# Nanobody mutations against a response regulator receiver domain

Target, a response regulator receiver domain protein from Planctomycetes bacterium Pan216: MSHWILVVDHQPRSRHLLREELERDFHVVAPESGRAARRLLEDMIFDLAIIDMRLPDVNVPEWLDDIGDHTAFFALADEGELVSASHILLDALHYGAERVFEKNVPAHYILDSVRAYFESDCFADRQACRKVPMRFVQKHAACV

Starting nanobody (VHH): EVQLVESGGGLVQAGGSLRLSCVASGITISDHLLAWYRQPPGNERDWVATIHKGFTFYADSVKGRFTVSRDNAKNTLYLQMNSLEPEDTATYYCWDAYKDIWGQGTLVTVSS

Backbone model:
Amino acid sequence: MSHWILVVDHQPRSRHLLREELERDFHVVAPESGRAARRLLEDMIFDLAIIDMRLPDVNVPEWLDDIGDHTAFFALADEGELVSASHILLDALHYGAERVFEKNVPAHYILDSVRAYFESDCFADRQACRKVPMRFVQKHAACV
Amino acid sequence: EVQLVESGGGLVQAGGSLRLSCVASGITISDHLLAWYRQPPGNERDWVATIHKGFTFYADSVKGRFTVSRDNAKNTLYLQMNSLEPEDTATYYCWDAYKDIWGQGTLVTVSS
């Protein structure tokens, strides 16, 4: 059974490479903007999101806090001007990212990690839960 | 330059049918995620249906009555609406999720 992945990366080249690699095994939706990605998560179900921590149109830490544990996600980061990729990715883990990557890793490393995630007990546990789009989820501050 | 243009709306009696079209220009939509939304008078915009490649998804309120489809040769998205109810009255919009662009909408009024 093929899984659905949302890829959110504002940079066209990295988005294209990741989409191509993942489409070998999975259904991939790769909007060009974070705003469109937020709407997709509100209205549709994805098994995994892969989210660039720096998007020009979305406050990503705030959005990840809203996502909570609703949709599993991997985080991507480049080196920032003032903050290293390592610091950005540690923040993503704090927000509940399942995996984190620097954007300079080859796309096949991300594909292998996605395959491993979908075979994991963590994913199996999420699959046992009822899946609904985010707009139907009662939001709680204590949902950890 | 890049546009989505909806058409096919109008007044129809309950139980009737309409087919909406959304013609894209300035972009090719064949491998994009496309969706229909609707905004009832005085209400928020609600998701109706989505198509991505050969996969379709529907809001519970329209399942079995509405069919979303795409004609890649015409660069056009369709919504076939059957067994229309007064609650289906709304302005219908198409959305290209990849480009985050909307059409201007087409009004559907379903009379009882």
């Amino acid at each position: 059974m093929s899984h659905w992945i949302l890829v959110v990366d504002h940079q066209p080249r990295s988005r294209h490479l990741l989409r191509e690699e993942l489409e070998r095994d999975f259904h991939v939706v790769a909007p060009e903007s974070g705003r469109a990605a937020r709407r997709l998560l509100e209205d549709m179900i994805f098994d995994l999101a892969i989210i660039d921590m720096r998007l020009p149109d979305v406050n990503v830490p705030e959005w990840l806090d809203d996502i909570g544990d609703h949709t599993a996600f991997f985080a991507l980061a480049d080196e920032g001007e003032l903050v290293s990729a390592s610091h950005i990715l540690l923040d993503a883990l704090h927000y509940g990212a399942e995996r984190v990557f620097e954007k300079n890793v080859p796309a096949h490393y991300i594909l292998d990690s996605v395959r491993a995630y979908f075979e994991s007990d963590c994913f199996a546990d999420r699959q046992a839960c009822r899946k609904v789009p985010m707009r139907f989820v009662q939001k709680h501050a204590a949902c950890v | 330059e890049v546009q989505l243009v909806e058409s096919g709306g109008g007044l129809v009696q309950a139980g009737g049918s309409l087919r909406l079209s959304c013609v894209a220009s300035g972009i090719t939509i064949s491998d994009h995620l496309l969706a229909w939304y609707r905004q009832p008078p005085g209400n928020e915009r609600d998701w109706v249906a989505t198509i991505h490649k050969g996969f379709t998804f529907y809001a519970d309120s329209v399942k079995g009555r509405f069919t979303v489809s795409r004609d890649n040769a015409k660069n056009t998205l369709y919504l076939q609406m059957n067994s229309l109810e007064p609650e289906d009255t709304a302005t219908y919009y198409c959305w290209d999720a990849y480009k985050d662009i909307w059409g201007q909408g087409t009004l559907v009024t379903v009379s009882s």

The site took in the target's strand residues W4, H27 and V29, the loop from A30 to S33, and a helical stretch from R35 to D43 followed by M44. Target R19 and E23 lay on another helix. The nanobody met this surface with all three CDRs and with framework residues Y37, W47 and W102.

Numbering runs sequentially along each chain rather than by an antibody scheme, and all mutations are in the nanobody. The structures and binding effects were computed, not measured, so however plausible, they remain predictions.

## K53G and Y98R

The first variant paired K53G in CDR2 with Y98R in CDR3, and scored far below the starting design. K53 had formed a salt bridge with target E23, whereas glycine made no lasting contact. Y98 had lain against target R19, V29, A30 and P31 and hydrogen-bonded to the A30 backbone. Arginine kept the backbone-to-backbone bond with target E32 and touched that residue, but gave up the rest and brought a positive charge near R19. Either mutation could have caused the drop.

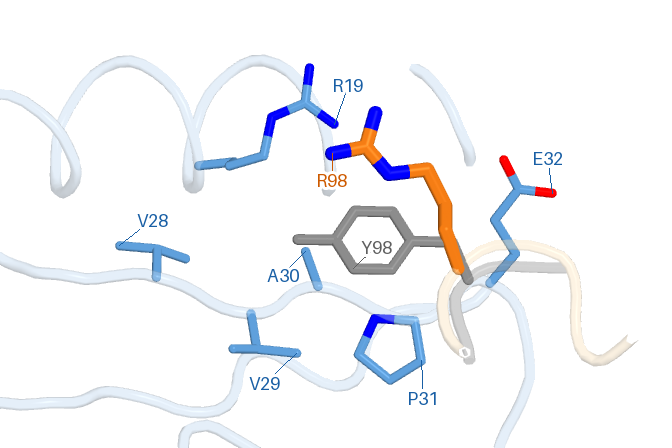
Y98R beside target R19 and V28 to E32, with the old side chain in gray, the new one in orange and target residues in blue. In every panel, a dashed line is a polar contact in that particular model; some don't hold up in repeat predictions, and the text doesn't count them.

## W95K

With W95K in CDR3, predicted binding was sharply reduced. The tryptophan had rested against A36, R39 and L40 on the target helix, and the lysine could not be placed reliably. A broad ring probably suited this patch better than a flexible positive side chain next to R39.

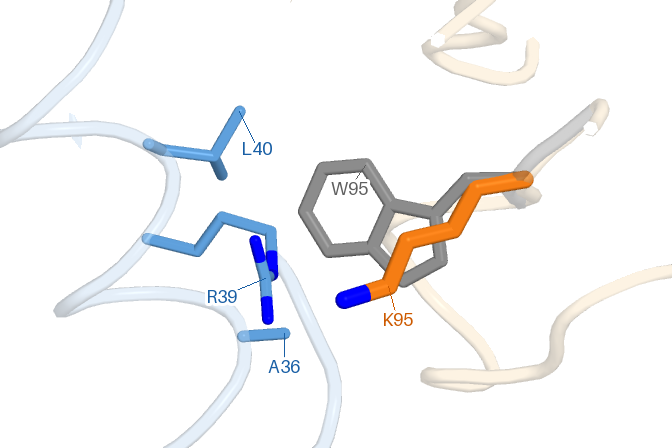
W95K laid onto the earlier design's pose, with target A36, R39 and L40.

## Y98A and K99L

The CDR3 pair Y98A and K99L was computed to be unfavorable. Alanine retained only the backbone bond to target E32, which needs no particular side chain. Leucine just grazed E32, with which K99 had formed a salt bridge. Both positions lost contacts, so the cost could not be divided between them.

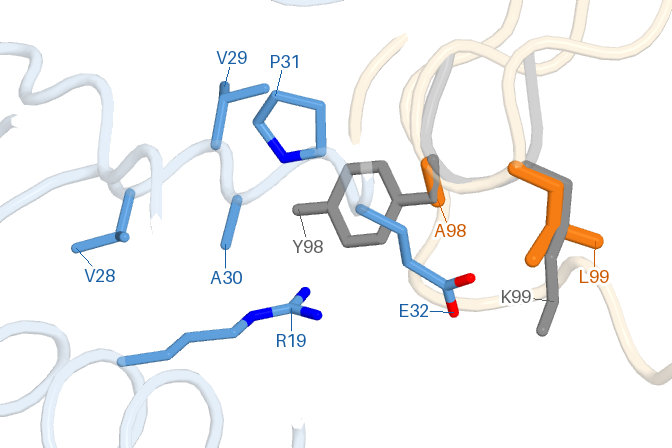
Y98A and K99L with target R19 and V28 to E32.

## D100Y

D100Y, also in CDR3, was much inferior by the score. The aspartate had formed a salt bridge with target R35 and touched A36. The tyrosine's placement was uncertain, but a large neutral ring could not have reproduced that charge pairing.

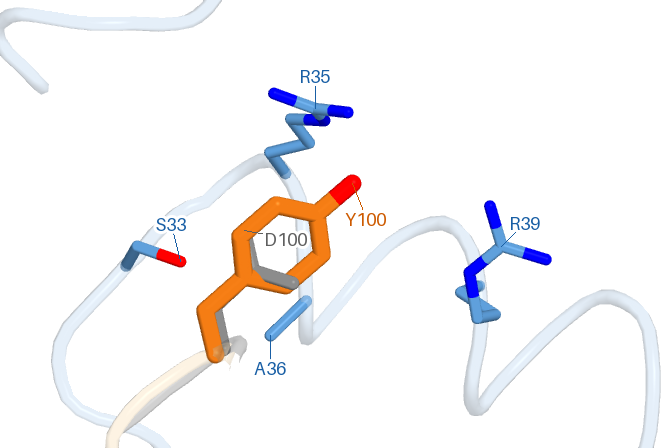
D100Y superimposed on the earlier design's pose, with target S33, R35, A36 and R39.

## D100E

Lengthening the acid with D100E greatly reduced predicted binding. Glutamate kept the salt bridge to target R35 and the contact with A36, and added hydrogen bonds to S33 and the A36 backbone. These contacts did not explain the result. Together with D100Y, it suggested that aspartate's short length mattered and that charge alone was not enough.

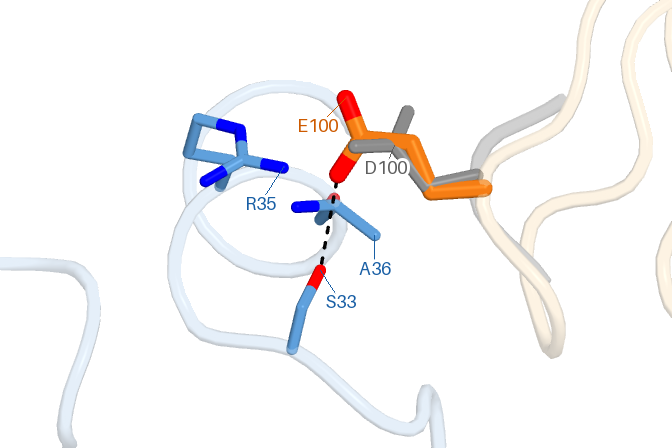
D100E with target S33, R35 and A36.

## K99Y

K99Y scored far below the running best, still the starting design. It removed the lysine's salt bridge with target E32, and no dependable position emerged for the tyrosine. Like the leucine tried earlier, it was uncharged, which pointed to a need for positive charge opposite E32.

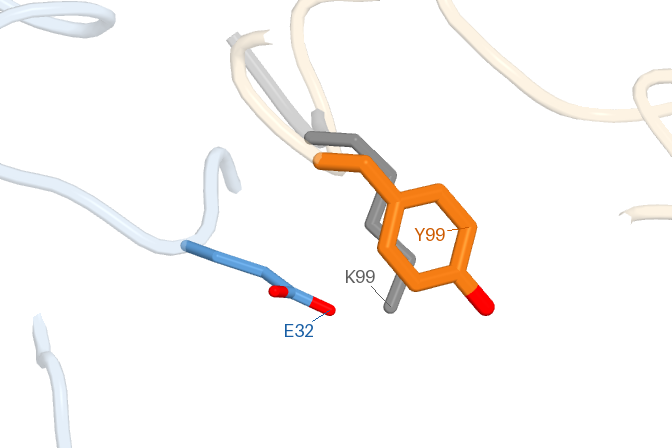
K99Y with target E32.

## F57N

Predicted binding was improved by F57N in CDR2, and this variant became the running best. Phenylalanine had touched target W4 and M44, while asparagine made no persistent contact. Elsewhere, nanobody Y98 gained a hydrogen bond to the target V28 backbone, and K53 no longer sat near the like charge of target R19. Removing the ring may have let the nanobody settle more comfortably.

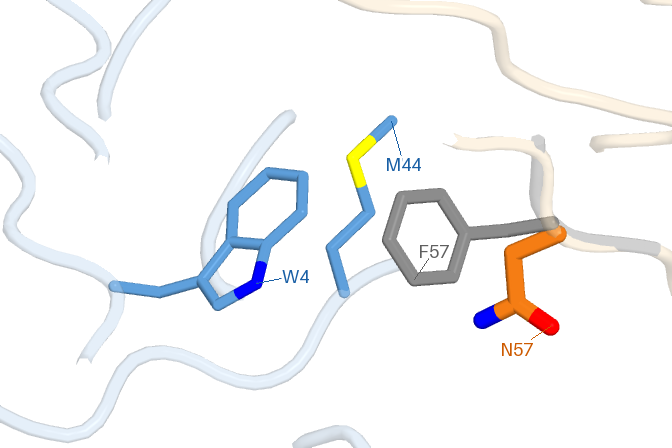
F57N with target W4 and M44.

## Y98Q

Y98Q, made on top of F57N, was computed to be favorable and was carried forward. Glutamine gave up the ring's contacts with target V29, A30 and P31 and the bond to V28. It kept the hydrogen bonds to the A30 and E32 backbones, and now lay against E32. Nanobody D46 also gained a salt bridge with target R135. A neutral polar side chain thus seemed enough at this loop: glutamine held the A30 bond that arginine and alanine had lost.

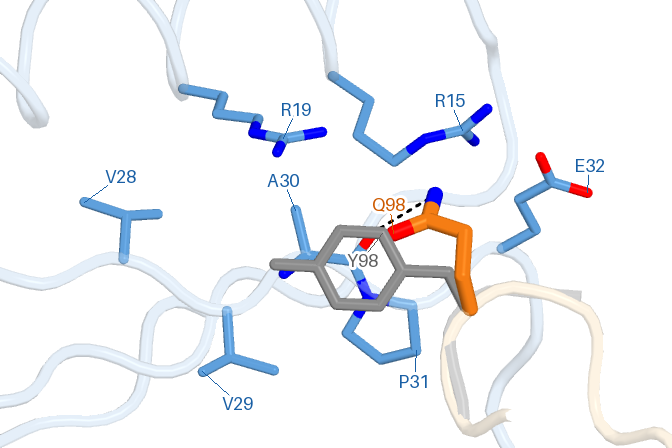
Y98Q with target R15, R19 and V28 to E32.

## T50H and H52V

The CDR2 pair T50H and H52V scored above the running best and replaced it, joining F57N and Y98Q. H50 touched target M44, as threonine had. H52 had by then been hydrogen-bonding to target H27 and touching H27 and V29, whereas valine sat against W4. A compact nonpolar group plausibly suited that tryptophan, but neither mutation was tested alone, so the gain belonged to the pair.

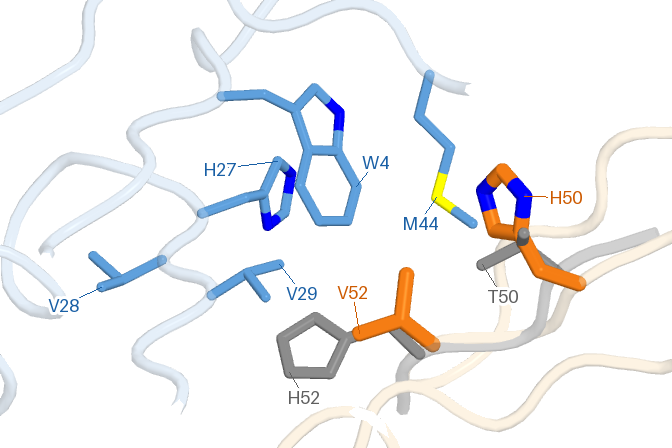
H52V and T50H with target W4, H27, V28, V29 and M44.

## K53R and Q98Y

Combining K53R with the reversion Q98Y was computed to be strongly unfavorable. Arginine kept the salt bridge to target E23 but came near the positive R19. The restored tyrosine touched target V29 and A30 and kept the E32 backbone bond, yet lacked glutamine's hydrogen bond to A30. This agreed with the earlier preference for glutamine, though repulsion at position 53 may also have contributed.

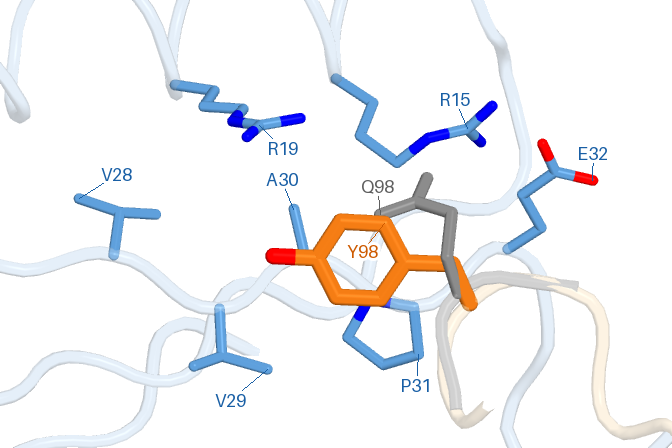
Q98Y with target R15, R19 and V28 to E32.

## D31N and A35D

D31N and A35D, in CDR1, together scored far below the running best. Nanobody D31 had only brushed target R19, and A35 had only brushed M44. Neither replacement could be positioned with confidence. An acid at position 35 may have been poorly suited to the nonpolar M44 and its acidic neighbor D43, but D31N could not be ruled out.

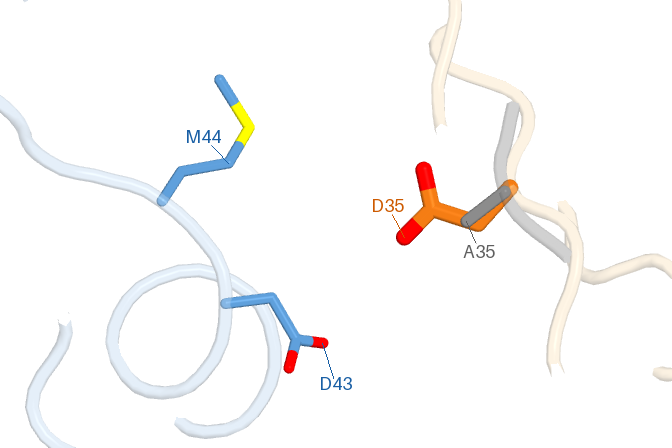
A35D with target D43 and M44.

## L33P

L33P in CDR1 reduced predicted binding. Leucine had spanned target V29, L40 and M44, a hydrophobic patch shared between strand, helix and loop. Proline reached only V29, and nanobody Q98 also lost its side-on contact with target E32. The shorter residue probably left the patch underfilled, and may have constrained the backbone.

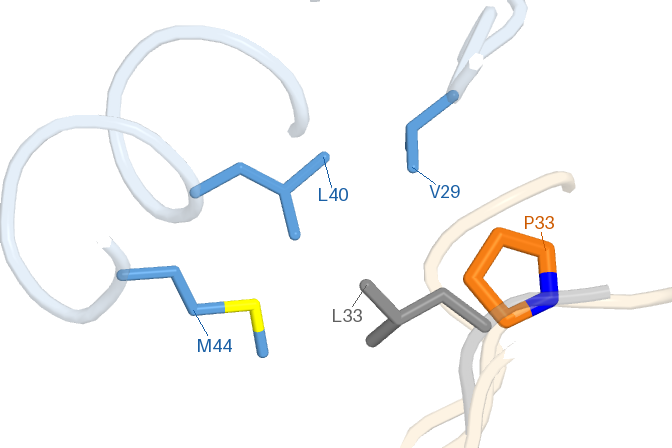
L33P with target V29, L40 and M44.

## F55Q

The CDR2 variant F55Q was inferior by the score. Phenylalanine had contacted both target W4 and H27, while glutamine touched only W4. The two target rings apparently favored an aromatic partner here, in contrast to nearby position 57.

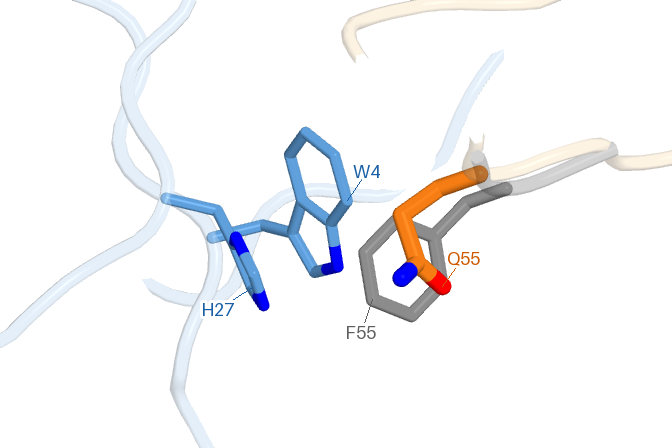
F55Q with target W4 and H27.

## A35E and V52I

Predicted binding was heavily reduced by A35E with V52I. Alanine had made slight contact with target M44 and valine had sat against W4, but the positions of both larger replacements were uncertain. As with A35D, an acid at position 35 accompanied a large drop, although neither was tested alone. Crowding by isoleucine was also possible.

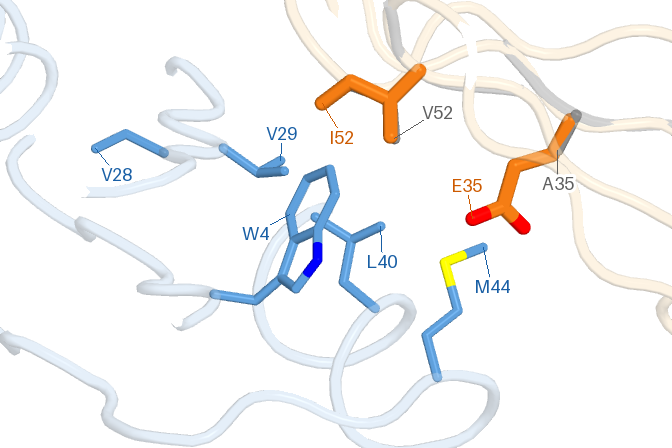
V52I and A35E laid onto the earlier design's pose, with target W4, V28, V29, L40 and M44.

## V52T

V52T scored far below the running best. Threonine still touched target W4, but the neighboring nanobody K53 lost its salt bridge with target E23. Since threonine is about the size of valine, the likely cause was the hydroxyl replacing a methyl beside W4, perhaps shifting CDR2.

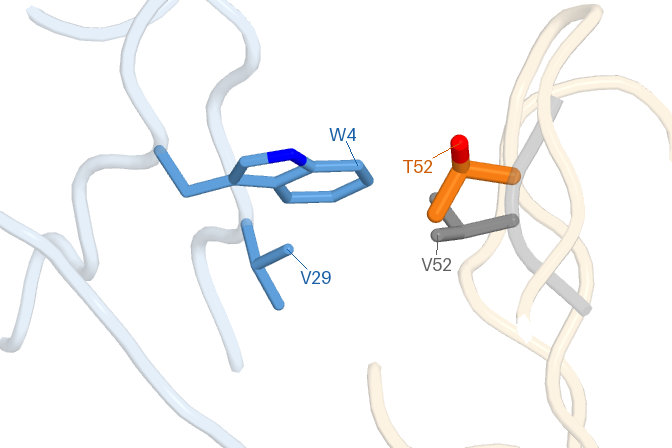
V52T with target W4 and V29.

## The resulting design and the target's preferences

The best design carried T50H, H52V, F57N and Y98Q. Its predicted binding was greatly improved over the start, and its interface was modelled with confidence.

Final sequence: EVQLVESGGGLVQAGGSLRLSCVASGITISDHLLAWYRQPPGNERDWVAHIVKGFTNYADSVKGRFTVSRDNAKNTLYLQMNSLEPEDTATYYCWDAQKDIWGQGTLVTVSS

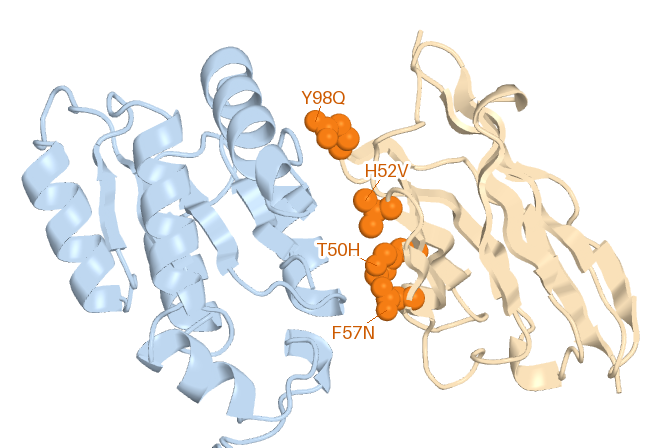
The whole final complex, with the target in pale blue, the nanobody in pale orange and side chains that differ from the start as orange spheres.

The predictions favored a hydrophobic center: nanobody L33 across target V29, L40 and M44, W95 against the target helix, and F55 against target W4 and H27. They also favored valine at 52 beside W4, introduced together with histidine at 50 beside M44. Neutral polar residues were preferred to the original rings at 57 and 98, with glutamine at 98 bonding to the target's loop backbone.

Around this center, the preferred design paired nanobody D100 with target R35, K99 with E32, and K53 with E23, though position 53 was never changed alone. Framework Y37, W47 and W102 contacted target R39 or D43 and were not varied.

The predictions argued against lysine at 95, proline at 33, glutamine at 55, threonine at 52, uncharged residues at 99, and larger residues at 100, even glutamate. On the weaker evidence of paired mutations, they also disfavored acids at 35, isoleucine at 52, and arginine at 53 or 98, near target R19.